Minibinder substitutions against a Pedobacter frigoris RNA-binding protein

The target was an RNA-binding protein from Pedobacter frigoris, possibly a single domain of it.

Target sequence: MVKLHVVGFPSHFGEIELLELFSLYVIVDDLYFVTDRNTGLKLGYAFVGLKDEIAADRAIANINGSMIGRNKLKVSLAITRSSK

Starting binder sequence: GMEELLERIERYARRFGKEEEMREIREAYERNGGDLERAHEEILRSPDHPGVKLAFNVLYLSKKGRFDEKKFEELIEEILSR

Folding the sequences together gives this model.
Amino acid sequence: MVKLHVVGFPSHFGEIELLELFSLYVIVDDLYFVTDRNTGLKLGYAFVGLKDEIAADRAIANINGSMIGRNKLKVSLAITRSSK
Amino acid sequence: GMEELLERIERYARRFGKEEEMREIREAYERNGGDLERAHEEILRSPDHPGVKLAFNVLYLSKKGRFDEKKFEELIEEILSR
């Protein structure tokens, strides 16, 4: 499984909005939003898990740099301590 | 299991008048002999409505235990009500 770091989406994005971006191009195997430990509020970035590097490259090629209103979406390979 | 998730999608599809659009999910699943990943890849290659692809990914994640039953139904209802 390959994880992508996703940032730059509007703060109101939920699971549907994030899945909608990716599900056009790839099968999403996992997703989670990073939240503030004290408030539970989403911090504006997420991780998306994909099957392999082929899926990751396809997702980045189609989604990275996309504009959502004034926001520019950034999608890249995650530097993670758990790359399994 | 998988049959229950498919039946719930089909129930919501009937409620929101999207039966034909969502029929492809079960058909792809059956065409691929119950292989969920192969069915999903077939759906991705299809020029079908983005809502079908989105609903299938929600189904896929739910089958993997990512979403519980309540969350699955909330997401499917929201997708189909649009």

All structures and binding effects described here were computed, not measured.

1. Leu54Phe in the binder decreased predicted affinity. Leu54, on helix 4, had rested against target Leu19 and Glu20. The ring kept those contacts and reached target Ile16, but binder Pro50 lost target Leu24. The extra bulk may have shifted how the helix sat. The parent sequence, meaning the best design so far, was retained.

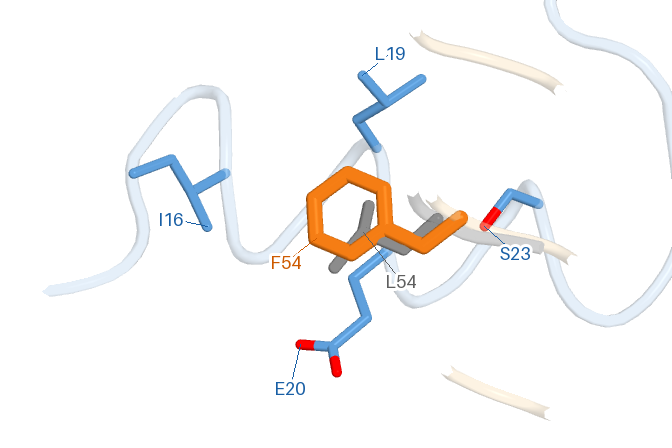
Leu54Phe beside target Ile16, Leu19, Glu20 and Ser23, with the old side chain gray, the new one orange and target residues blue. Dashes in these pictures mark polar contacts in a single prediction; a bond that most other predictions lack is treated as absent in the text.

2. Lys53Ser made predicted binding much weaker and was dropped. The long lysine on helix 4 had lain against target Leu24, whereas serine touched target Ser23 and hydrogen-bonded to its backbone. Binder Tyr60 also lost its hydrogen bond to target Asp29. The new bond apparently did not make up for these losses.

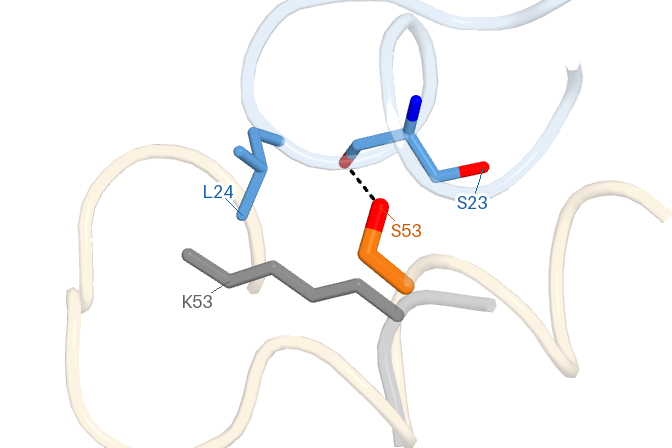
Lys53Ser with target Ser23 and Leu24.

3. Glu41Ala, Leu44Ile, Lys53Arg and Arg66Lys together ranked far worse and were discarded. On helix 3, position 41 remained marginal, and Ile44 traded target Tyr25 for Ile27 while keeping Val26. Arg53 only grazed target Leu24. Lys66, in a loop, kept the salt bridge to target Asp30 but lost the backbone hydrogen bond to Leu31. Looser packing around target Leu24 and Tyr25 may have contributed.

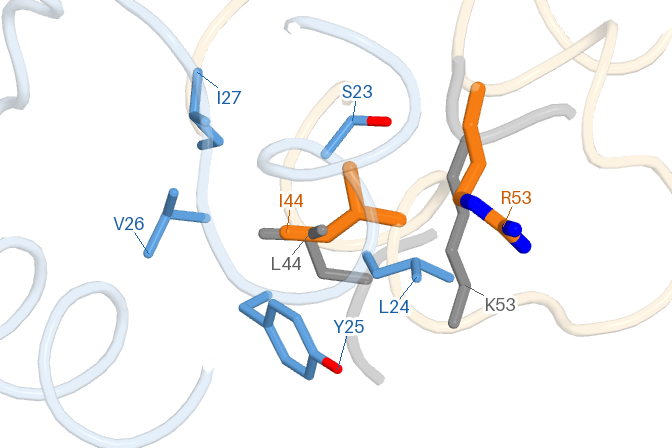
Leu44Ile and Lys53Arg near target Ser23, Leu24, Tyr25, Val26 and Ile27.

4. With Leu54Met, Asn57Leu, Lys64Tyr and Glu78Asn, computed binding went down sharply, and the parent sequence stayed. The complex could not be modelled reliably, so the new contacts were unknown. Leucine's side chain could not have replaced the hydrogen bond from Asn57 to the target Val28 backbone, nor tyrosine the salt bridge from Lys64 to target Asp29. Either loss could have mattered.

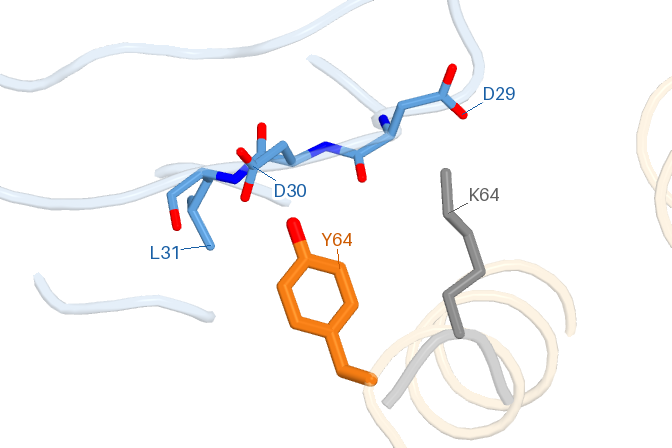
Lys64Tyr, laid onto the earlier design's pose, near target Asp29, Asp30 and Leu31.

5. Arg66Met was predicted to be neutral and was not adopted. Methionine gave up the salt bridge to target Asp30 and the hydrogen bond to the Leu31 backbone, but lay against both residues. A long side chain covering this strand seemed to serve about as well without a charge.

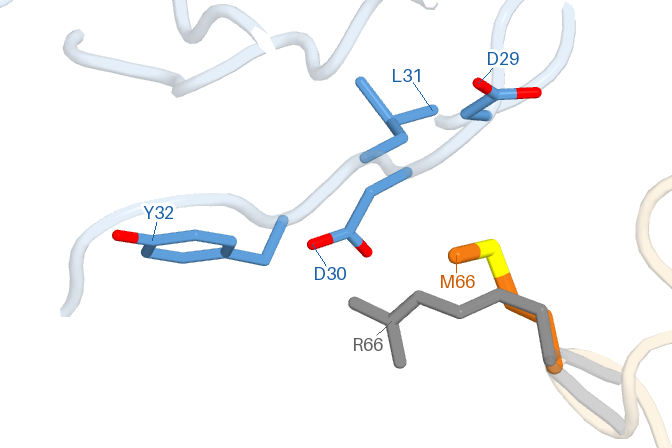
Arg66Met beside target Asp29, Asp30, Leu31 and Tyr32.

6. The combination of Leu44Gly, Pro50Gly, Tyr60Phe and Arg66Lys was predicted to be strongly deleterious and was set aside. Gly44 no longer covered target Tyr25 and Val26, and Gly50 hardly reached target Leu24. Phe60 lacked the hydroxyl that had bonded to target Asp29, and binder Lys64 lost its salt bridge to that residue. Lys66 again lost the target Leu31 backbone. Glycines may also have loosened the helices, but no single cause was isolated.

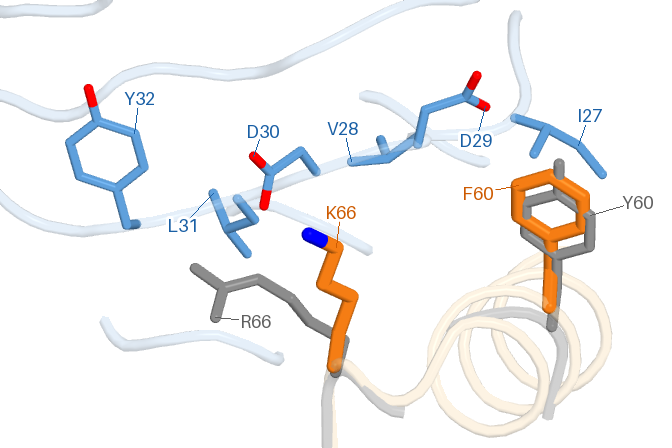
Tyr60Phe and Arg66Lys along target Ile27 to Tyr32.

7. Leu54Arg greatly decreased predicted affinity, leaving the parent sequence in place. No dependable binding arrangement emerged. Although target Glu20 was nearby, a long, charged side chain probably fitted poorly in the space that leucine had filled against target Leu19.

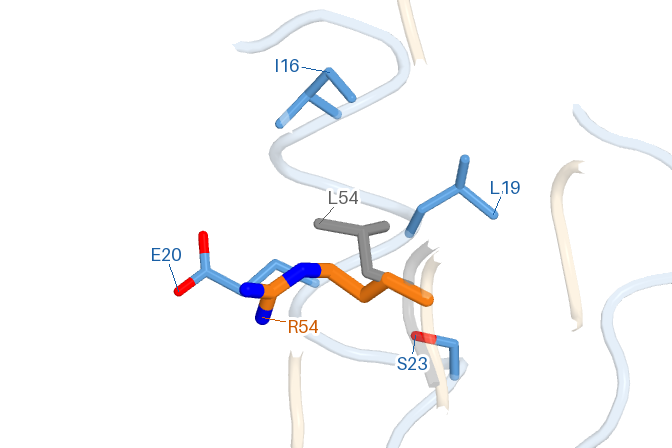
Leu54Arg near target Ile16, Leu19, Glu20 and Ser23.

8. Lys18Arg, His40Asn, Gly51Arg and Leu54Thr together ranked better and became the parent sequence. Binder positions 18 and 51 made no lasting target contact before or after. Asn40 kept histidine's contact with target Ile27, and Thr54 kept leucine's with target Leu19 and Glu20. Binder Glu41 now met target Ile27, while Lys53 settled against target Ser23 and Asn57 hydrogen-bonded to it. Smaller side chains may have let the helices seat better, or Arg51 may have steadied helix 4, but the step could not separate these effects.

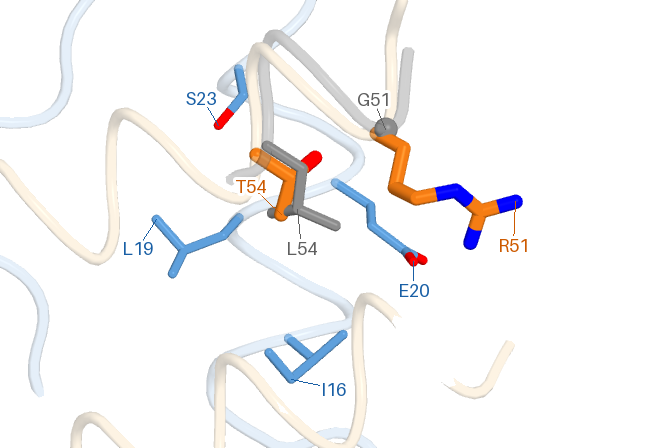
Leu54Thr and Gly51Arg with target Ile16, Leu19, Glu20 and Ser23.

9. Predicted binding was weaker with Leu44Lys, which was not kept. Lysine still touched target Tyr25 and Val26 and added hydrogen bonds to the target backbone at Ser23 and Val26. However, binder Asn57 lost its own bond to Val26, Glu41 left target Ile27, and Leu61 left target Val28. The lysine may have competed with an existing interaction while paying a cost for partly burying its charge.

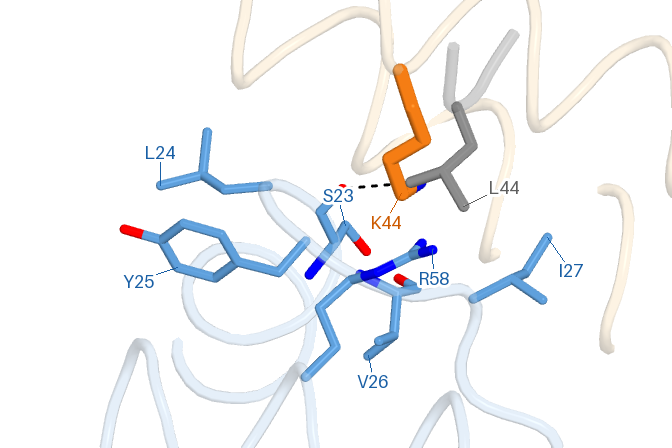
Leu44Lys near target Ser23 to Ile27 and Arg58.

10. Asn57Gln left computed binding about the same, so Asn57 stayed. Asparagine, in the middle of helix 4, had hydrogen-bonded to target Ser23 and the backbone of Val26 and Val28. Glutamine kept only the Val28 bond, along with packing on target Ile27 and Val28. That bond may have been the important one, or new contacts, such as binder Phe67 against target Leu19, may have compensated.

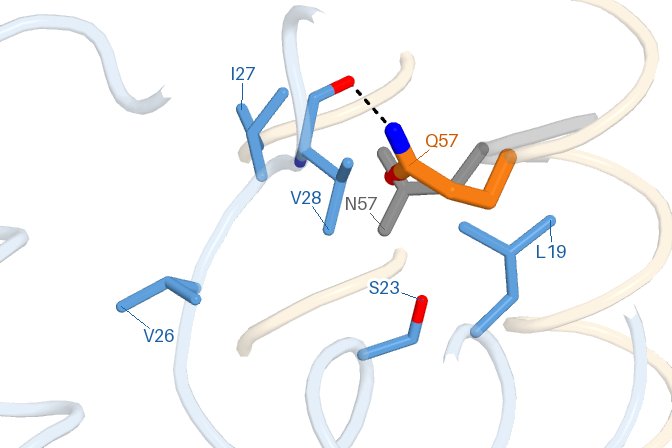
Asn57Gln among target Leu19, Ser23, Val26, Ile27 and Val28.

11. Glu37Asp ranked worse and was rejected. Glutamate on helix 3 had formed a salt bridge with target Lys51, whereas aspartate merely brushed target Ile27. The charge was unchanged, so the shorter side chain probably lacked the necessary reach.

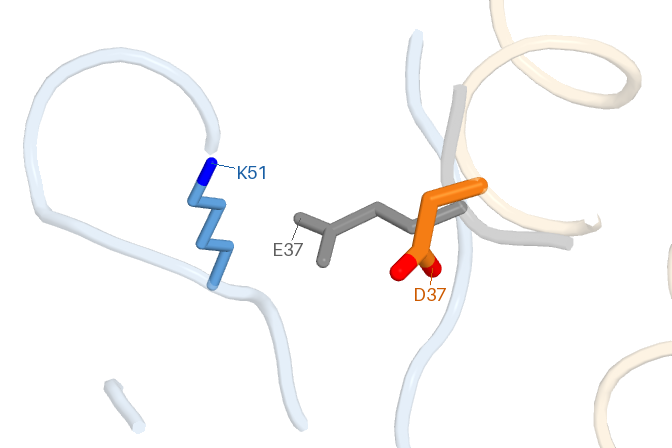
Glu37Asp with target Lys51.

12. Computed binding went down a long way with Glu41Asp, Leu44Ala, Asn57Arg and Glu78Asp, and none was carried forward. Asp41 lost target Ile27, and Ala44 touched Ile27 instead of Tyr25 and Val26. Arg57 kept the target Val28 backbone bond but lost those to Ser23 and Val26. Asp78, on helix 5, stayed against target Ile16 and no longer sat close to the like-charged Glu17. Binder Glu37 and Asn40 also lost their partners, suggesting that helix 3 had loosened its hold.

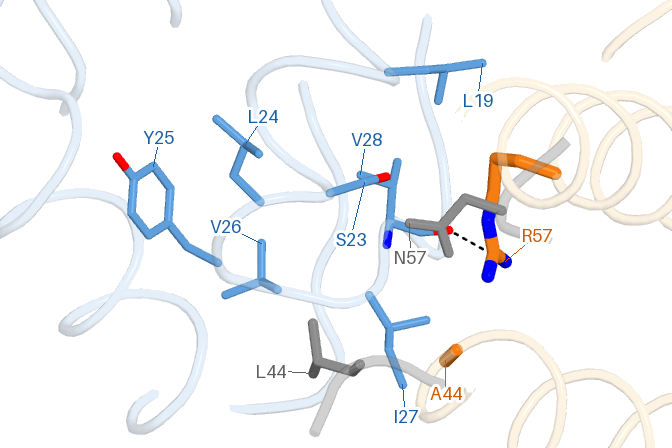
Asn57Arg and Leu44Ala near target Leu19 and Ser23 to Val28.

13. Glu37Tyr, Asn57Val, Leu61Tyr and Arg82His made predicted binding far weaker and were abandoned. The model could not place this binder with confidence. The set removed the acid facing target Lys51, the hydrogen-bonding amide at 57, and the terminal arginine paired with target Glu17 and Glu20. Tyr61 may also have crowded the spot that leucine had occupied against target Leu19 and Val28.

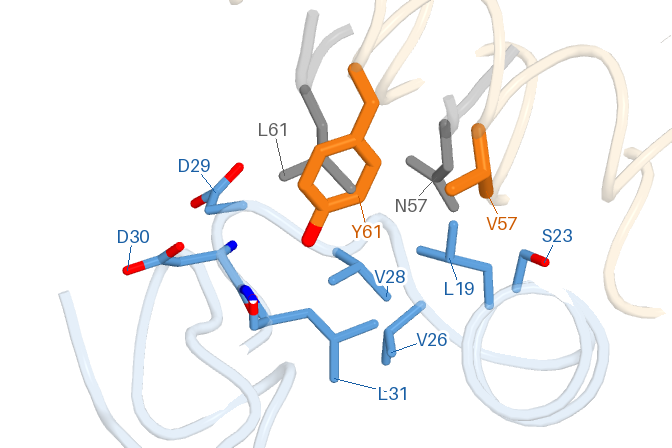
Leu61Tyr and Asn57Val near target Leu19, Ser23, Val26 and Val28 to Leu31.

14. Lys64Gly, Arg66Thr, Phe67Trp and Arg82Leu were jointly predicted to be highly deleterious, so the parent sequence was unchanged. Trp67 added target Leu19 to its contact with Glu15. The other substitutions removed salt bridges to target Asp29, Asp30, Glu17 and Glu20. Charge at 66 had seemed dispensable in step 5, but threonine also lacked methionine's reach. Losing so much contact with the acidic surface at once was a likely cause.

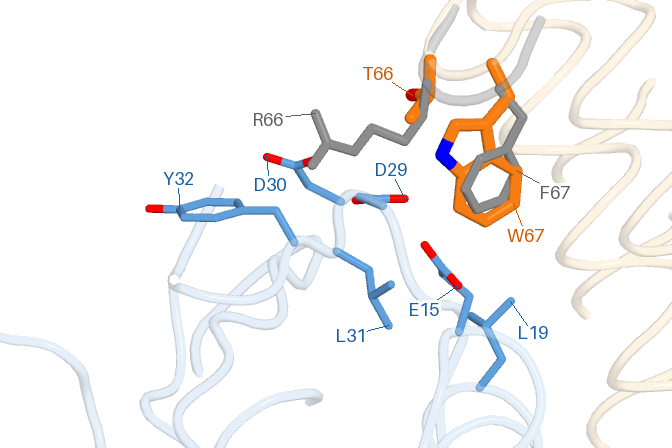
Arg66Thr and Phe67Trp near target Glu15, Leu19 and Asp29 to Tyr32.

15. Tyr60Asn increased predicted affinity and entered the parent sequence. Tyrosine, on helix 4, had leaned on target Ile27 and hydrogen-bonded to Asp29. Asparagine gave up the Ile27 contact, kept a bond to Asp29 and added one to the Val28 backbone. Binder Phe67 gained target Leu19, while Arg66 packed against target Asp30 and let go of Leu31. A short amide seemed to suit this exposed backbone better than a ring.

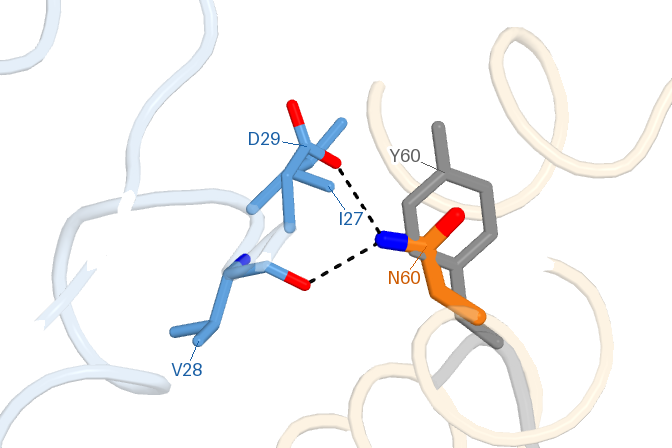
Tyr60Asn beside target Ile27, Val28 and Asp29.

16. Leu44Phe, Leu61Phe, Arg66Tyr and Arg82Phe ranked much worse and were not taken up. No trustworthy model of the complex was obtained. Rings may have overfilled the leucine sites against target Tyr25, Val26, Leu19 and Val28, and they could not have replaced the arginine salt bridges to target Asp30, Glu17 and Glu20.

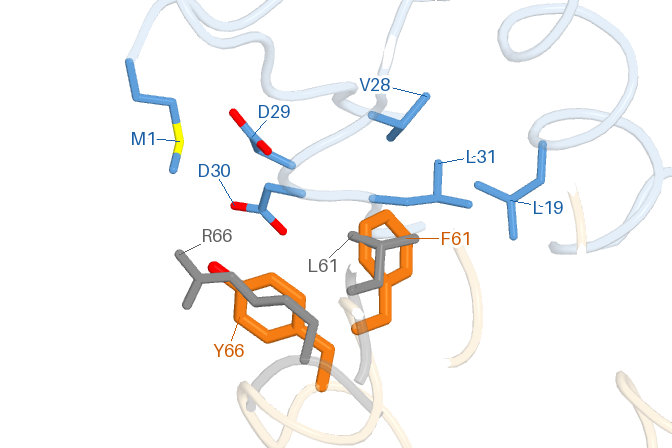
Leu61Phe and Arg66Tyr near target Met1, Leu19 and Val28 to Leu31.

The best design was the one from step 15, carrying Lys18Arg, His40Asn, Gly51Arg, Leu54Thr and Tyr60Asn. It ranked far better than the starting binder, and its interface was predicted with confidence.

Final binder sequence: GMEELLERIERYARRFGREEEMREIREAYERNGGDLERANEEILRSPDHPRVKTAFNVLNLSKKGRFDEKKFEELIEEILSR

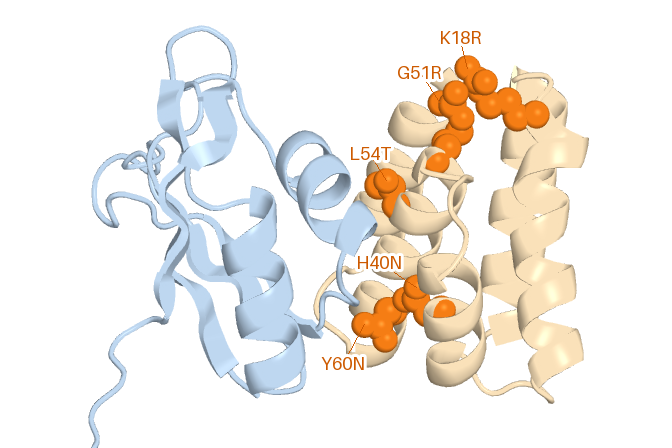
The whole final complex, with the target pale blue, the binder pale orange and side chains that differ from the start as orange spheres.

At the center of the site, the predictions favored amides at binder positions 57 and 60, hydrogen-bonding to the target backbone around Val28. Either asparagine or glutamine served at 57. Around these, they favored moderately sized side chains: Thr54 and Leu61 against target Leu19, and Leu44 against Tyr25 and Val26. Binder Phe67 and Ile79 covered target Leu19 and Ile16, though neither was tested alone.

At the rim, the favored design had long, complementary side chains. Binder Glu37 reached target Lys51, and Lys53 lay along Ser23. Lys64, Arg66, Lys71 and Arg82 paired with target Asp29, Asp30, Glu15 and Glu17/Glu20, respectively, although methionine did about as well at 66.

The predictions argued against phenylalanine or arginine at 54, lysine at 44, and shortening Glu37 or Lys53. Less certainly, since these changes came in groups, they disfavored aromatic rings at 61, nonpolar residues at 57, very small residues at 44, and removing several basic side chains together.